Substitutions in an antibody Fv against a streptococcal sensor histidine kinase

The target is a sensor histidine kinase from Streptococcus: MSVSLTYLSDILLTVDSSLDLDSLSPVTQSTLSMVLRELANNVIKHSKADSCQIRLSRNRGIILEFEDDGCGFKEVTGQELQSIRERLSLVDGDLEILSQSHPTIIRVHLKEGGKA

The starting Fv, numbered sequentially along each chain, is: VH: EVQLQESGPSLVKPSQTLSLTCSVTGDPSTSGLLSWIRKFPGNKLEYMGYIMVSGKTFYHPSLKSRISITRDTSKNQYYLQLNSVTTEDTATYYCARIPYDYWGQGTSVTVSS VL: DIVLTQSPATLSVTPGDSVSLSCRASQSVGNDLHWYQQKSHESPRLLIKYASTLMSGIPSRFSGSGSGTDFTLSINSVETEDFGMYFCQQTDDRLSTFGGGTKLEIK

All structures and binding outcomes here are computed predictions, not laboratory measurements.

We begin with VH G32L, which ranks worse than the starting design. The CDR-H1 glycine hydrogen bonds through its backbone to target E67, whereas with leucine the Fv cannot be placed reliably. Such a close backbone approach may leave little room for a side chain. The starting design remains the incumbent, our best so far.

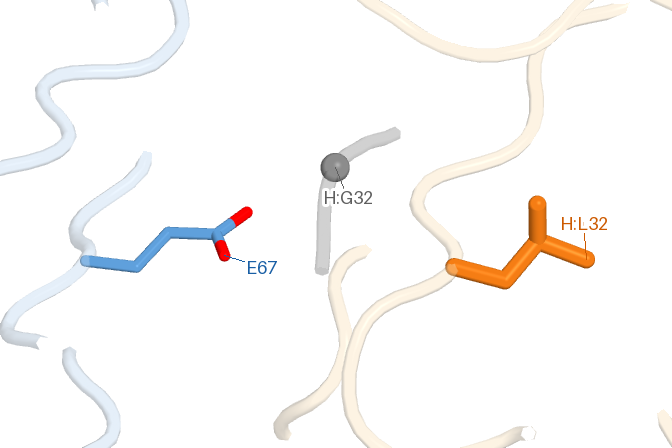
VH G32L near target E67, with the variant laid onto the earlier pose, the old residue in gray, the new in orange and the target in blue. The close-ups each come from a single predicted structure, whose polar contacts are dashed; only those that persist from model to model count as bonds in the text.

VL D32L, in CDR-L1, gives a predicted gain. The aspartate hydrogen bonds to target Q100, while the leucine rests against target K74. Lysine has a long hydrocarbon stem beneath its charge, which plausibly suits a nonpolar neighbor. This variant becomes the incumbent.

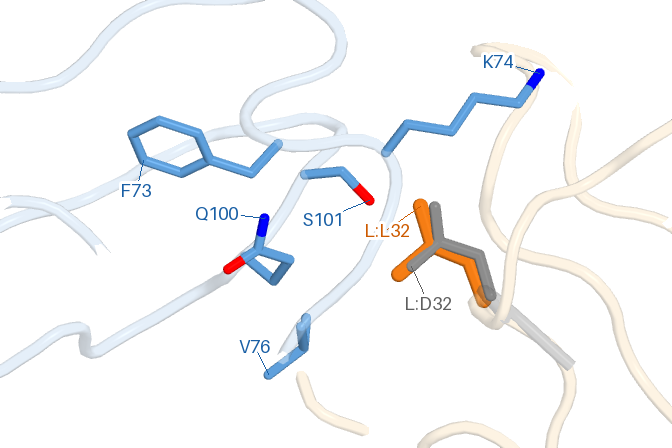
VL D32L among target F73, K74, Q100 and S101, with the old binder laid onto the new pose.

With VL G30I + VL D92E, predicted affinity decreases. Isoleucine lies against target K74, which the glycine only grazes. In CDR-L3, however, the longer glutamate forms its salt bridge with target K48 instead of K74, and the backbone bond to target H102 disappears. VL R94 also lets go of that histidine, although VH Y47 picks it up and VL T91 adds a bond to target S101. The redirected charge may be the cost, but we cannot separate the substitutions, and we keep neither.

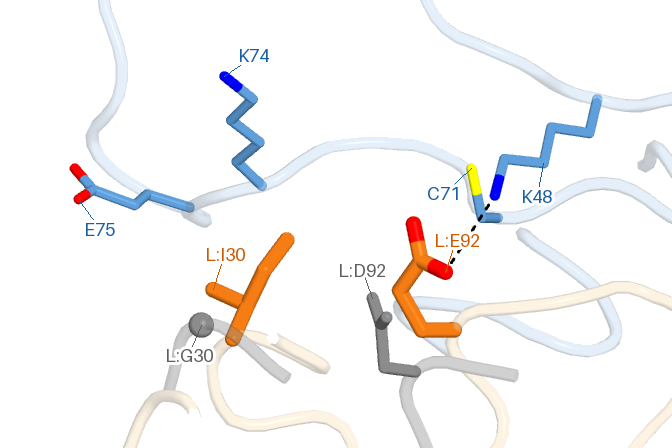
VL G30I + VL D92E with target K48, C71, K74 and E75.

VH M52R + VL Y50H ranks far worse. In the incumbent, the methionine contacts target D69 and the tyrosine contacts target Q100. Arginine might seem a natural partner for an aspartate, but the variant has no dependable binding geometry to tell us which change does the harm. Both are dropped.

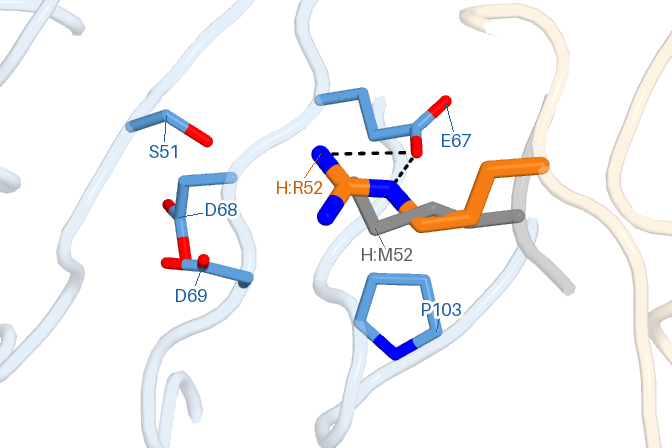
VH M52R with target S51, E67, D68, D69 and P103.

Next is VL D92M, a large predicted loss. Methionine still lies along target K74, but the aspartate's salt bridge to that lysine and its backbone bond to target H102 are gone. This single substitution suggests that nonpolar contact is not enough here. Since the earlier glutamate pairs with a different lysine, both charge and length may matter. The aspartate stays.

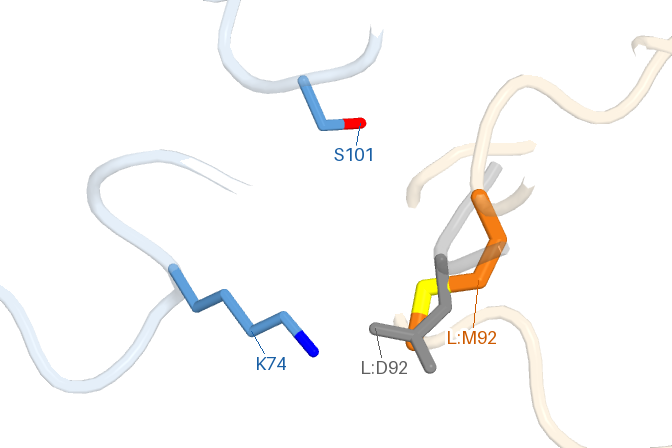
VL D92M beside target K74 and S101.

With VH S54T, in CDR-H2, the modelled interaction gets stronger. The serine bonds to target S51 in the starting design but has no consistent partner in the incumbent. Threonine makes that hydrogen bond and fits against target T14 and S51, so its extra methyl group probably helps seat the hydroxyl on these strands. Elsewhere, VH M52 reaches target C52, and VL N31 gains a bond between its backbone and that of target K74. We carry the threonine forward.

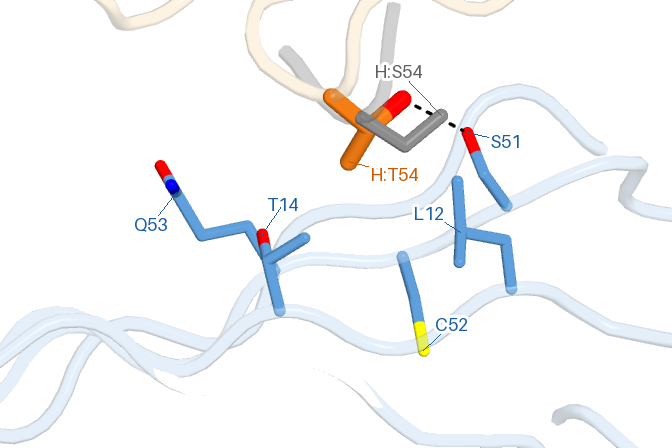
VH S54T near target T14, S51, C52 and Q53, with the old binder laid onto the new pose.

For VH Y50K + VL Y50N, the predicted effect is strongly negative. The VH tyrosine touches and hydrogen bonds to target D69, and the VL tyrosine lies against target Q100 and bonds to its backbone. With both rings replaced, the Fv's position becomes uncertain, and we cannot assign the loss to either alone. The incumbent stands.

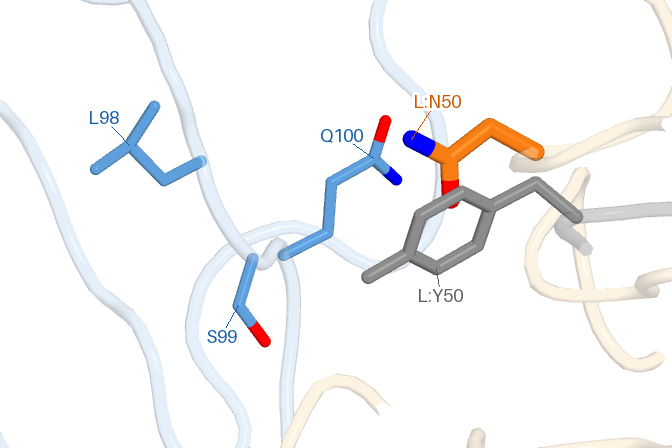
VL Y50N beside target L98, S99 and Q100.

VH Y50F + VL L32F makes the modelled interaction much weaker. The first substitution removes the hydroxyl available to target D69. The second puts a rigid ring where leucine nestles among target K74, Q100 and S101. A missing bond or crowding could be responsible, but there is no trustworthy arrangement to inspect. Neither change is retained.

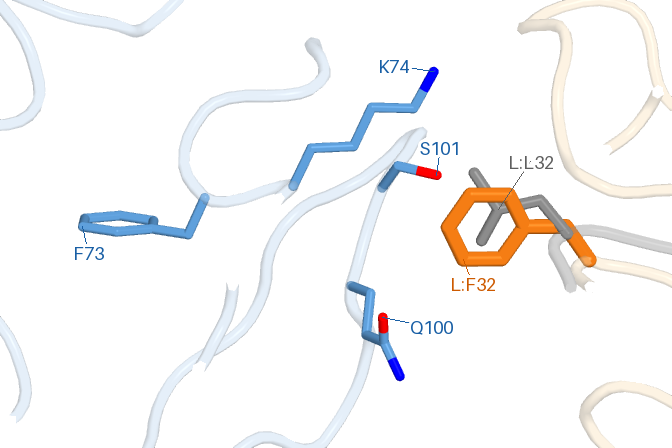
VL L32F among target F73, K74, Q100 and S101.

VL M55A ranks about the same as the incumbent. Neither methionine nor alanine makes lasting contact with the target from this CDR-L2 position, so shortening the side chain apparently takes nothing from the interface. We stay with methionine.

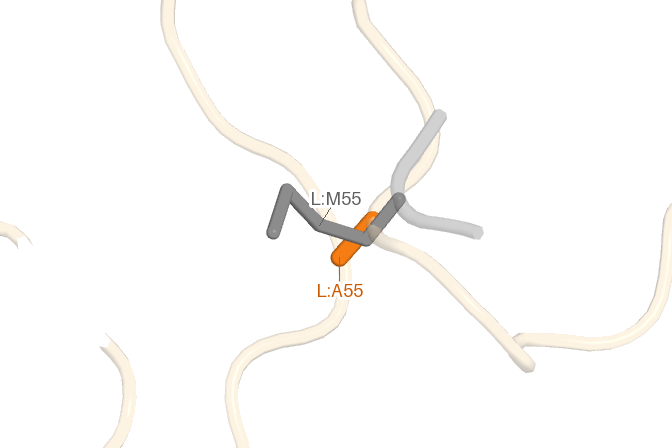
VL M55A, with no target residue close enough to draw.

With VH T30L + VL R94S, predicted affinity decreases sharply. The threonine only brushes target Q53 and R55. The arginine, by contrast, forms salt bridges with target D50 and D69, bonds to the backbones of target K48 and D69, and holds target H102 through packing and a backbone bond. Serine has neither its reach nor its charge, so losing arginine is the likelier cause, though the changes come together and the variant's placement is unreliable. We discard the pair.

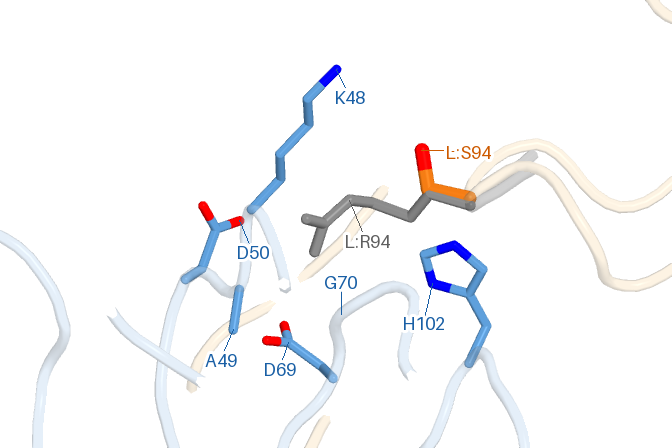
VL R94S near target K48, D50, D69 and H102, with the variant laid onto the earlier pose.

VL T91S leaves predicted affinity essentially unchanged. Both residues hydrogen bond to target S101 through their backbone, which presumably makes the methyl group dispensable. VL D92 regains a backbone bond to target H102 without evident benefit, and the incumbent keeps its threonine.

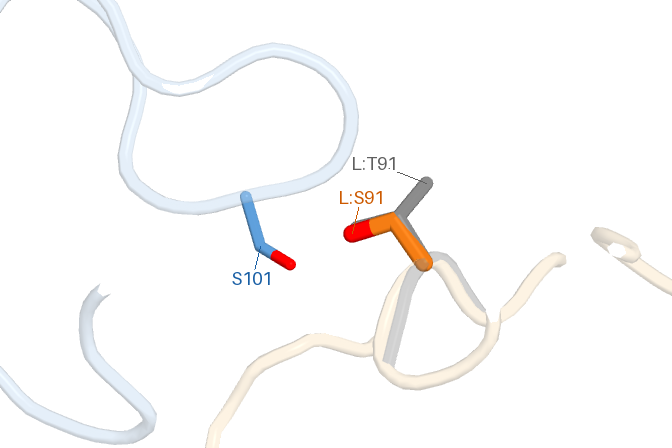
VL T91S beside target S101.

VH T57K + VL N31Y brings a large predicted loss. The VH threonine has only a glancing contact with target D50, and lysine finds no stable partner. More changes in VL, where the asparagine pairs backbone to backbone with target K74, touches target E75 and hydrogen bonds to target Q100. Tyrosine merely skims target K74 and E75. Its bulk may disturb the loop's close fit, although this pair does not isolate it. Both substitutions are set aside.

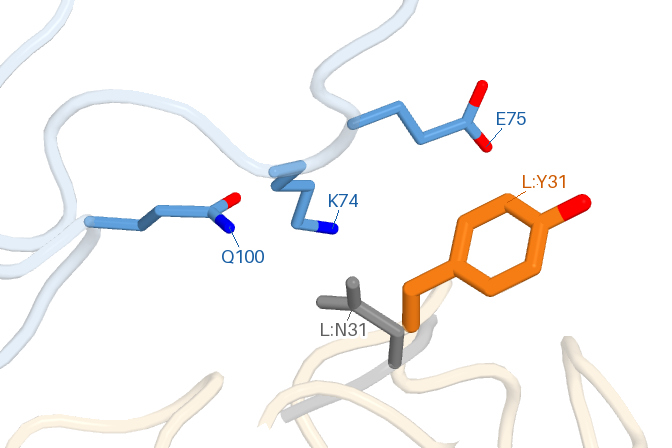
VL N31Y with target K74, E75 and Q100.

Now take VH Y50D, whose predicted effect is neutral. The tyrosine's hydrogen bond and packing with target D69 vanish, and aspartate makes no regular contact. VL R94 also loses its links to target K48 and D50, while VH T54 gains contact with target C52 and VL D92 a backbone bond to target H102. These contacts do not readily explain the tie. We keep the tyrosine, but it appears not to be essential.

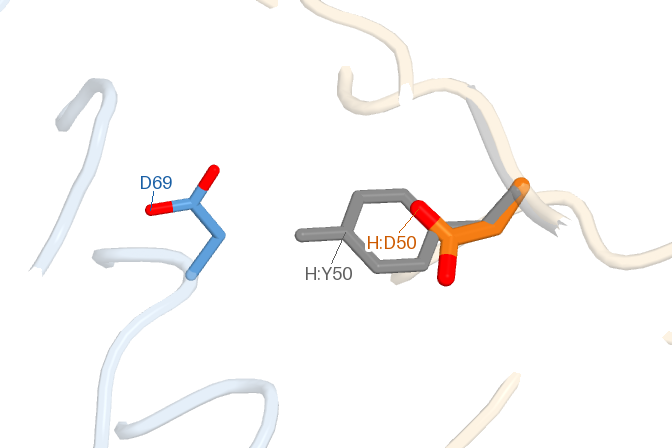
VH Y50D beside target D69.

VH M52H + VL V29L ranks better. Methionine spreads over target S51, C52 and the acidic run E67, D68 and D69. Histidine stays against that run and adds hydrogen bonds to target S51 and E67, so a polar ring seems well matched to this surface. Nearby, VH T54 gains contact with target C52 and Q53, and VH K56 with target D50. VL residue 29 hardly reaches target K74 in either form. That points to the histidine without proving it, and both substitutions enter the incumbent.

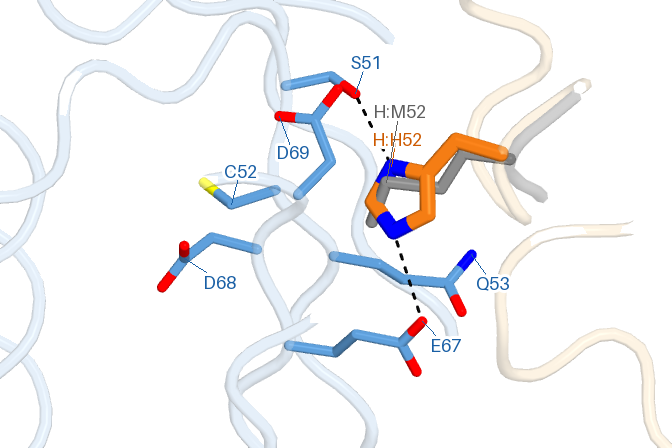
VH M52H among target S51, C52, E67, D68 and D69.

With VH Y50V + VL G30W, the modelled interaction gets far weaker. Valine cannot reproduce the tyrosine's hydrogen bond to target D69, and tryptophan replaces a glycine that just reaches target K74. No convincing placement emerges. Because aspartate is tolerated at VH 50, we might suspect the bulky tryptophan, but valine could have a cost of its own. We keep neither.

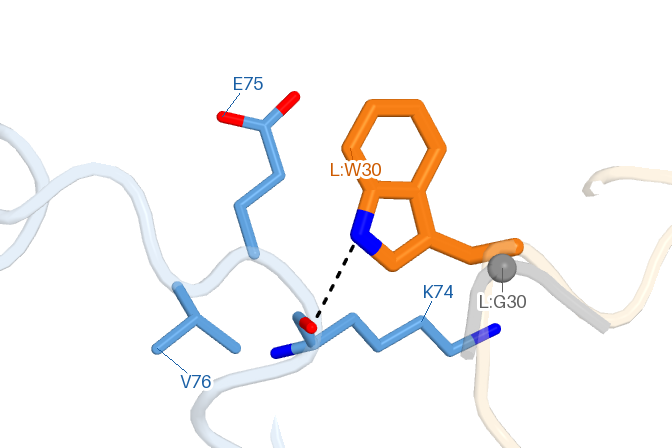
VL G30W near target K74, E75 and V76.

VH V53W ranks far worse. Valine contacts only target Q53, while tryptophan covers target S51, C52, Q53 and E67 and hydrogen bonds to the glutamate. Meanwhile, VH L33 loses target H102 and VH Y50 loses target D69. The large ring may win its local contacts by disturbing how the rest of VH sits. Valine remains.

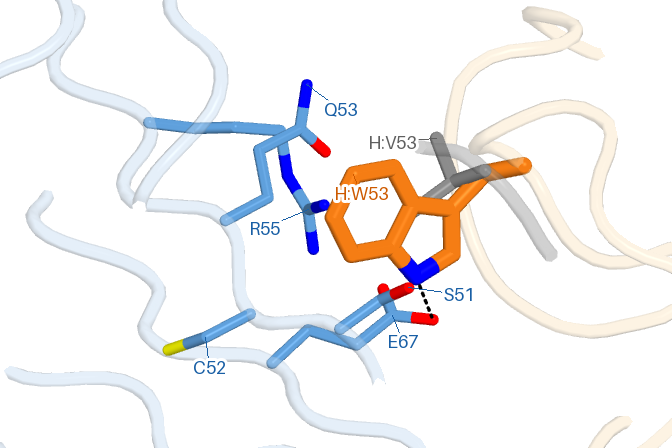
VH V53W among target S51, C52, Q53, R55 and E67.

VL Y50P produces no clear predicted gain or loss. Tyrosine leans on target Q100 and bonds to its backbone, whereas proline scarcely meets it, and VH K56 loses contact with target L12. Those interactions apparently contribute little overall. The incumbent is unchanged.

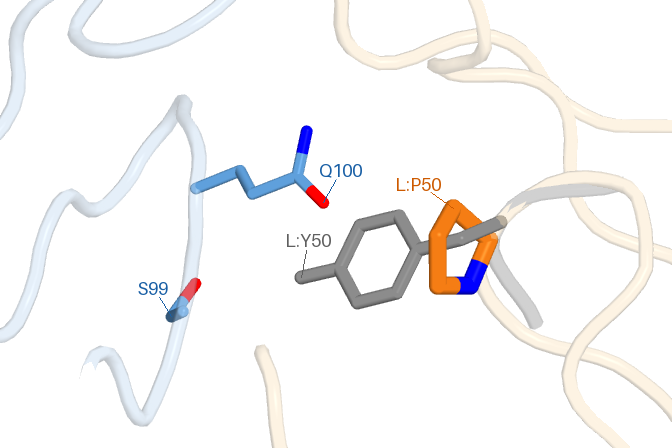
VL Y50P beside target S99 and Q100.

The best design is therefore VH M52H + VH S54T + VL V29L + VL D32L. It ranks far better than the start, and its interface is predicted with confidence.

Its sequence is: VH: EVQLQESGPSLVKPSQTLSLTCSVTGDPSTSGLLSWIRKFPGNKLEYMGYIHVTGKTFYHPSLKSRISITRDTSKNQYYLQLNSVTTEDTATYYCARIPYDYWGQGTSVTVSS VL: DIVLTQSPATLSVTPGDSVSLSCRASQSLGNLLHWYQQKSHESPRLLIKYASTLMSGIPSRFSGSGSGTDFTLSINSVETEDFGMYFCQQTDDRLSTFGGGTKLEIK

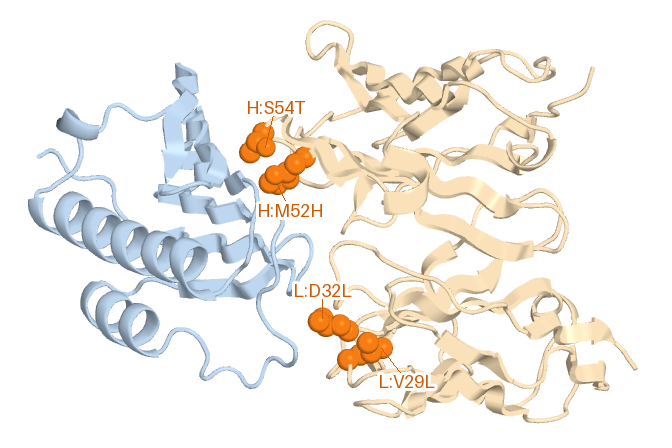
The whole final complex, with the target in pale blue, the binder in pale orange and side chains that differ from the start as orange spheres.

So what does this target want from a binder? Along its strands and the neighboring acidic run, the predictions favor moderately sized CDR-H2 side chains that combine packing with hydrogen bonding. That means threonine at VH 54 against target T14 and S51, and probably histidine at VH 52 against target S51 and E67. They also favor a compact valine at VH 53 and glycine at VH 32, whose backbone meets target E67. VH L33 and VH P99 cover target P103, though no variant tests them.

Against the target's loops, the predictions favor leucine at VL 32, among target K74, Q100 and S101, and aspartate at VL 92 to pair with that lysine's charge. Less directly, paired substitutions support arginine at VL 94 for target D69 and asparagine at VL 31 for target K74 and Q100.

The changes to avoid are added bulk at VH 32 or VH 53, loss of the short acid at VL 92, and possibly large aromatics at VL 30 through 32. VL 55 and VL 91 each tolerate a smaller residue. The tyrosines at VH 50 and VL 50 each tolerate the lone replacement tried, although every pair involving either ranks far worse. Throughout, the predictions favor new contacts that leave the surrounding interface in place.